Substitutions in a minibinder against Holliday junction resolvase

Target, Holliday junction resolvase: MKTKYKGYRVERKIKQNLEREGWIVVRAGGSFGKADLVCIKKGVCVFFQVKSTRKDKIYYKGYMGKMLEGFPFYVVVDFGYGDIEVFEPANVLEKGKGENFEEFIRKFC

Starting minibinder: SAEERAARRLRRELRRVLRRVERRHAKSPEERREMEAFIARVERASRRLPPENPVVILRVMILFARAALATGDFEGLRDQIDRLVPN

All structures and outcomes here were computed, and none was measured in a laboratory.

1. The first mutant carried V56→A in binder helix 3, where valine rested against target G43. The predicted effect was strongly negative, and the starting sequence remained the working design. Alanine made no lasting contact with the target, probably because its single methyl group could not reach the loop.

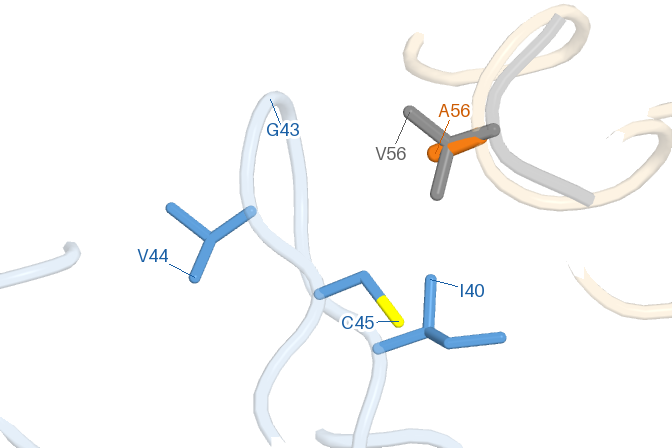
Binder V56→A near target I40, G43, V44 and C45, with the old side chain in gray, the new one in orange and target residues in blue. Throughout, dashed lines are the polar contacts of just the one model drawn; a bond that most other predictions lack is treated as absent in the text.

2. N53→S changed a binder loop residue that lay against target G43 and hydrogen-bonded to its backbone. This mutant ranked far worse and was dropped. Serine transferred both interactions to target K42, suggesting that a bond to the neighboring residue could not replace the hold that the longer asparagine had on G43.

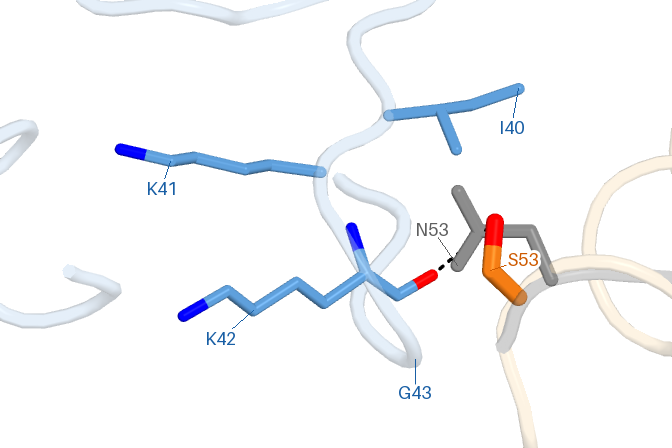
Binder N53→S beside target I40, K41, K42 and G43.

3. R19→E in helix 1 was combined with G76→Q in helix 4; neither original residue had a steady contact with the target. The pair was computed to be favorable and entered the working design. Binder E19 stayed out of contact, while Q76 grazed target G29, G30 and S31. Glutamine may have helped by reaching this loop or by supporting the helix better than glycine, but this mutant did not separate the two substitutions.

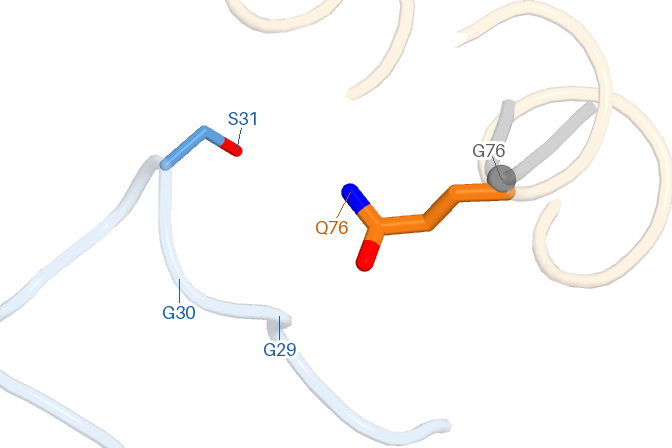
Binder G76→Q with target G29, G30 and S31.

4. The reversion E19→R, at a position without target contacts, was paired with L63→I in helix 3, where leucine packed against target F32 and E69. Together they were predicted to be neutral, and neither was kept. Isoleucine had the same partners, as might be expected of a hydrophobic side chain of equal size. Binder R59 gained a hydrogen bond to the backbone of target E69 while binder F64 lost contact with target F32, changes that may have offset each other.

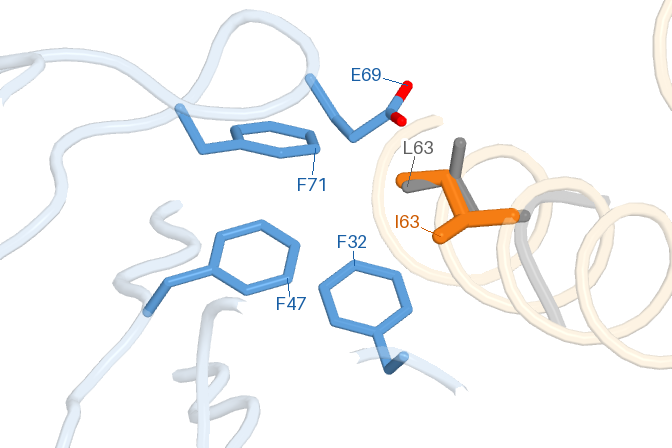
Binder L63→I among target F32, F47, E69 and F71.

5. P54→R replaced a proline at the start of helix 3 that had no persistent target contact. The mutant ranked better and became the working design. Arginine did not engage the target either, but the adjacent binder loop did: E52 formed a backbone-to-backbone hydrogen bond with target G43, and N53 added packing against target I40 and a hydrogen bond to the backbone of K42. The benefit was probably indirect, with removal of the rigid proline letting the loop settle against the target.

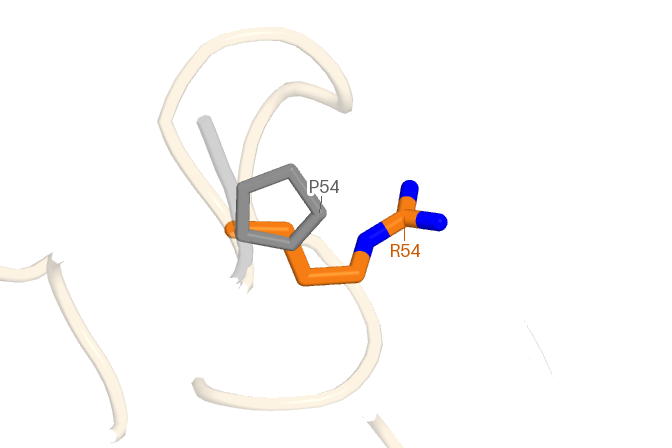
Binder P54→R, with no target residue near enough to be drawn.

6. In helix 4, L84→Y altered a leucine that contacted target V26. The substitution was predicted to be highly deleterious, so leucine stayed. Tyrosine spread across target I24, V26 and I40, and this wider contact did not by itself explain the result. A bulky ring with a polar hydroxyl may have been a poor match for these aliphatic strand residues.

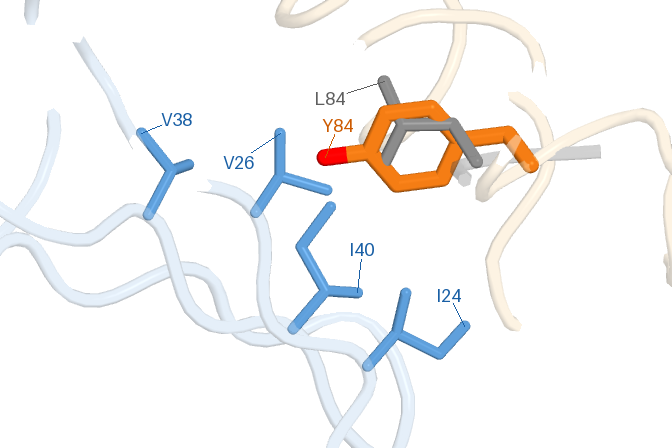
Binder L84→Y facing target I24, V26, V38 and I40.

7. V56→Y and T71→M were made together in helix 3. In the working design, V56 sat against target G43, C45 and F71, whereas T71 only brushed S31. The mutant ranked far worse and was discarded. Y56 retained only target G43, M71 reached target R27 and A28, and the binder shifted position. Binder L63 picked up target F47, and F64 picked up I24 and I40, but the loop contacts gained in mutant 5 disappeared. Tyrosine may have been too large for the valine site, although methionine could also have driven the shift.

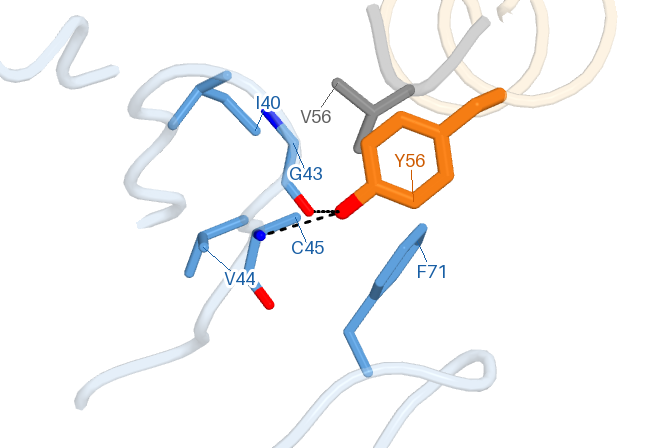
Binder V56→Y with target I40, G43, V44, C45 and F71.

8. This mutant combined V60→W, at a helix 3 residue lying on target V38 and I40, with L84→M, at the leucine touching target V26. It was computed to be very unfavorable, and the working design stood. The binder could no longer be placed on the target with confidence, so no new contacts could be assigned. Crowding by the much larger tryptophan was a plausible cause, though its effect was not isolated.

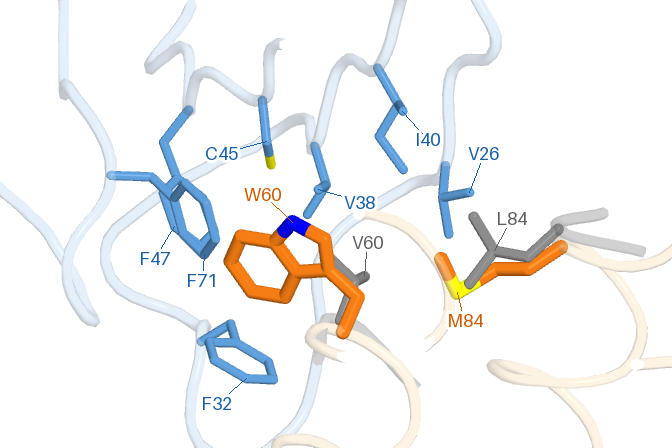
Binder V60→W and L84→M with target V26, F32, V38, I40, C45, F47 and F71.

9. R83→E reversed the charge of a helix 4 arginine that lay close to the similarly positive target K15. The predicted effect was negligible, and arginine was retained. Glutamate formed a salt bridge with K15 and packed against target V26. These contacts brought no evident gain, perhaps because the attraction barely repaid the cost of taking water away from the charged groups.

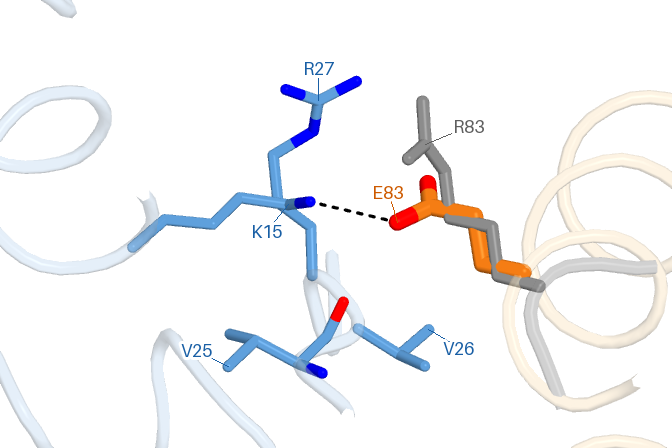
Binder R83→E near target K15, V25, V26 and R27.

10. E19→R was made alone, at the helix 1 position that had no steady target contact. It ranked level with the working design, which kept E19. Arginine likewise found no partner on the target. This indifference suggested that the gain in mutant 3 had come mainly from G76→Q.

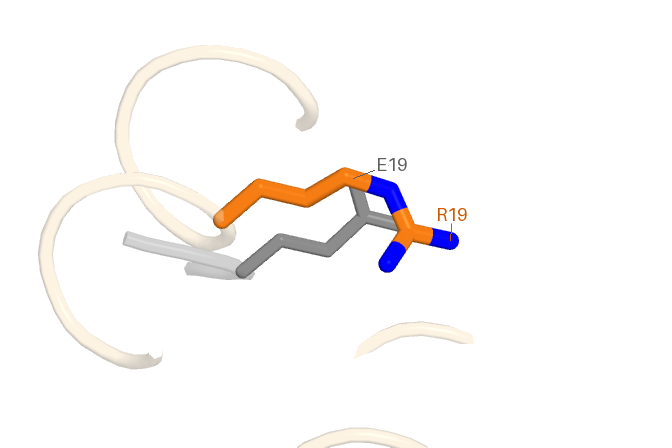
Binder E19→R, with no target residue close enough to show.

11. V60→P placed proline within helix 3, where valine contacted target V38 and I40. The change was predicted to be severely damaging and was not carried forward. Proline touched only V38, and binder E52 and N53 lost the contacts acquired in mutant 5. Lacking a backbone amide hydrogen, proline may have disturbed the helix and the loop before it, besides covering less of the hydrophobic surface.

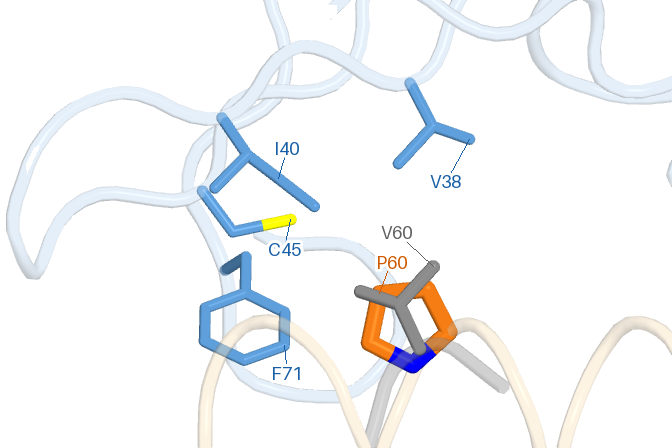
Binder V60→P opposite target V38, I40, C45 and F71.

12. L63→F and F64→Y enlarged two neighbors in helix 3. L63 had contacted target F32 and E69, and F64 had contacted target V26, F32 and V38. The predicted effect was large and negative, and both were rejected. F63 kept only E69, while Y64 lay against target V26 and A28 and hydrogen-bonded to the backbone of R27. Binder N53 and I57 also lost their packing with target I40, as did V56 with C45. The added bulk probably disrupted the hydrophobic fit, including that around F32, but neither substitution could be blamed alone.

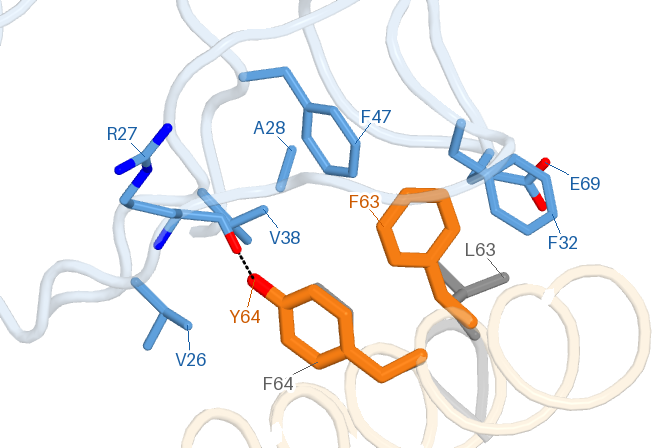
Binder L63→F and F64→Y with target V26, R27, A28, F32, V38, F47 and E69.

13. Also in helix 3, I57→T and A67→H replaced residues that rested on target I40 and S31, respectively. The pair was predicted to be tolerated, without a gain, and the working design was unchanged. T57 only skimmed I40, whereas H67 packed against target G30 and S31 and hydrogen-bonded to their backbone. Binder F64 also reached S31, and Q76 bonded to the backbone of target G29. The new loop contacts may have compensated for looser hydrophobic packing, or both changes may have mattered little.

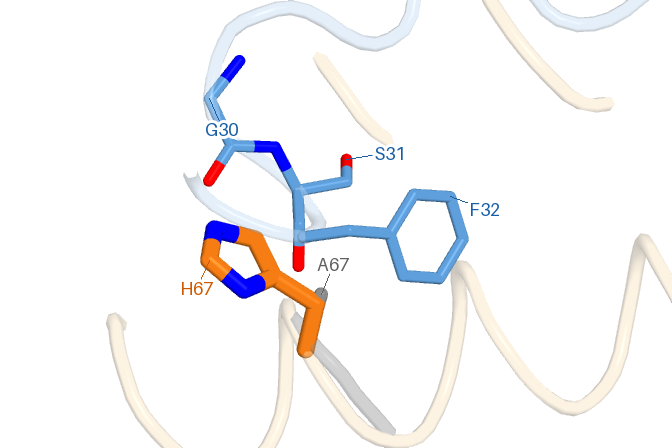
Binder A67→H beside target G30, S31 and F32.

14. Q80→Y changed a helix 4 glutamine that lay on target V26 and hydrogen-bonded to the backbone of R27 and A28. This was computed to be strongly unfavorable, and glutamine stayed. Tyrosine contacted target V26, A28 and S31 and formed a hydrogen bond with S31, but the bonds to R27 and A28 were gone. The glutamine amide, with its separate donor and acceptor, probably matched this stretch of backbone in a way tyrosine could not.

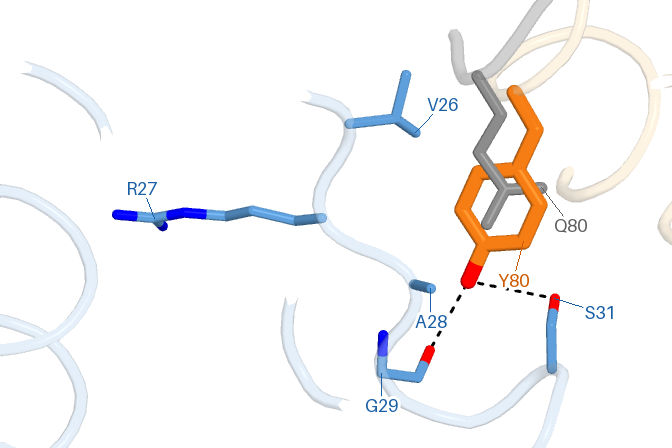
Binder Q80→Y along target V26, R27, A28, G29 and S31.

15. A67→T introduced a branched, polar side chain where alanine touched target S31. The mutant ranked about the same as the working design and was not adopted. Threonine made only glancing contact with target S31 and F32, and binder F64 lost its packing against F32. Together with mutant 13, this suggested that position 67 had room for different side chains.

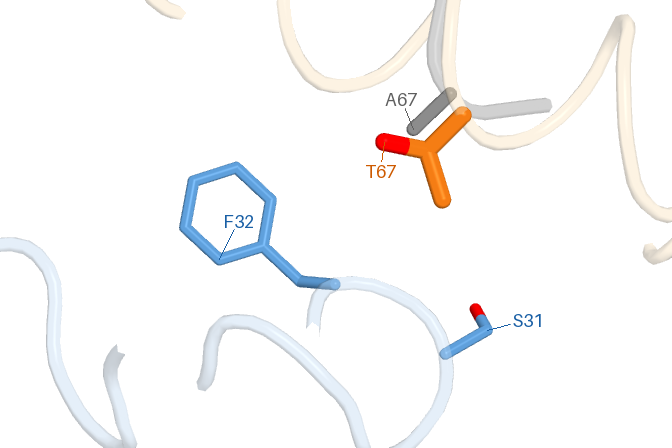
Binder A67→T next to target S31 and F32.

16. Q80→V and R83→W replaced the glutamine that engaged target V26, R27 and A28 and the arginine near target K15. The combination was predicted to be highly deleterious and was set aside. V80 still touched V26 but made no hydrogen bonds to R27 or A28, W83 lay against target I24, and binder L84 lost contact with V26. Loss of the glutamine amide was a likely cause, in line with mutant 14, although tryptophan may have contributed.

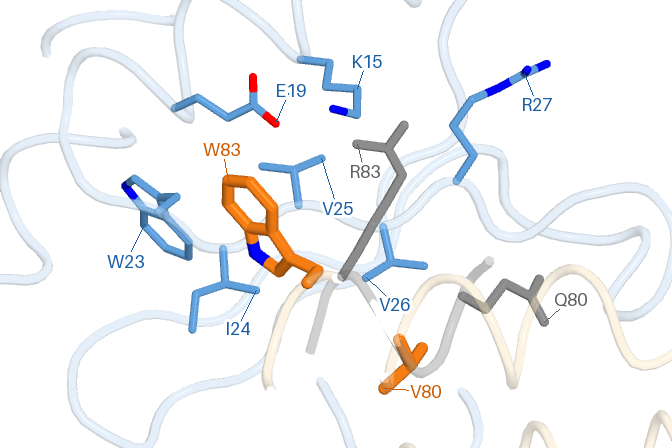
Binder Q80→V and R83→W with target K15, E19, W23, I24, V25, V26 and R27.

The best design overall was mutant 5, which carried R19→E, P54→R and G76→Q. It ranked far better than the starting design, and its interface was predicted with confidence.

Final minibinder: SAEERAARRLRRELRRVLERVERRHAKSPEERREMEAFIARVERASRRLPPENRVVILRVMILFARAALATGDFEQLRDQIDRLVPN

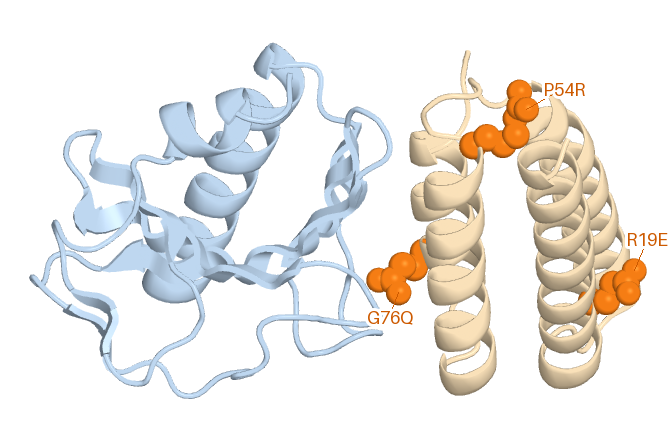
The final complex, with the target in pale blue, the binder in pale orange and side chains that differ from the start as orange spheres.

For this target, the predictions favored a closely fitted hydrophobic face. Binder I57, V60, F64 and L84 covered target strand residues V26, V38 and I40, while binder V56, R59 and L63 extended the contact to target F32, G43, C45, E69 and F71. The preferred side chains were valine at 56 and 60, leucine or isoleucine at 63, phenylalanine at 64 and leucine at 84.

Around that face, the predictions favored amide side chains that hydrogen-bonded to the target backbone: binder N53 to K42 and G43, and binder Q80 to R27 and A28. Arginine in place of proline at 54 appeared to help the E52–N53 loop engage, and Q76 hydrogen-bonded to target S31 in the final model. Binder positions 19, 57, 67 and 83 accepted some variation, although a salt bridge to target K15 offered no predicted advantage. The changes to avoid were shrinking V56, placing proline at 60 and replacing the amides at 53 or 80. Every mutant with a larger aromatic residue in the hydrophobic face also ranked far worse, though only L84→Y was tested alone.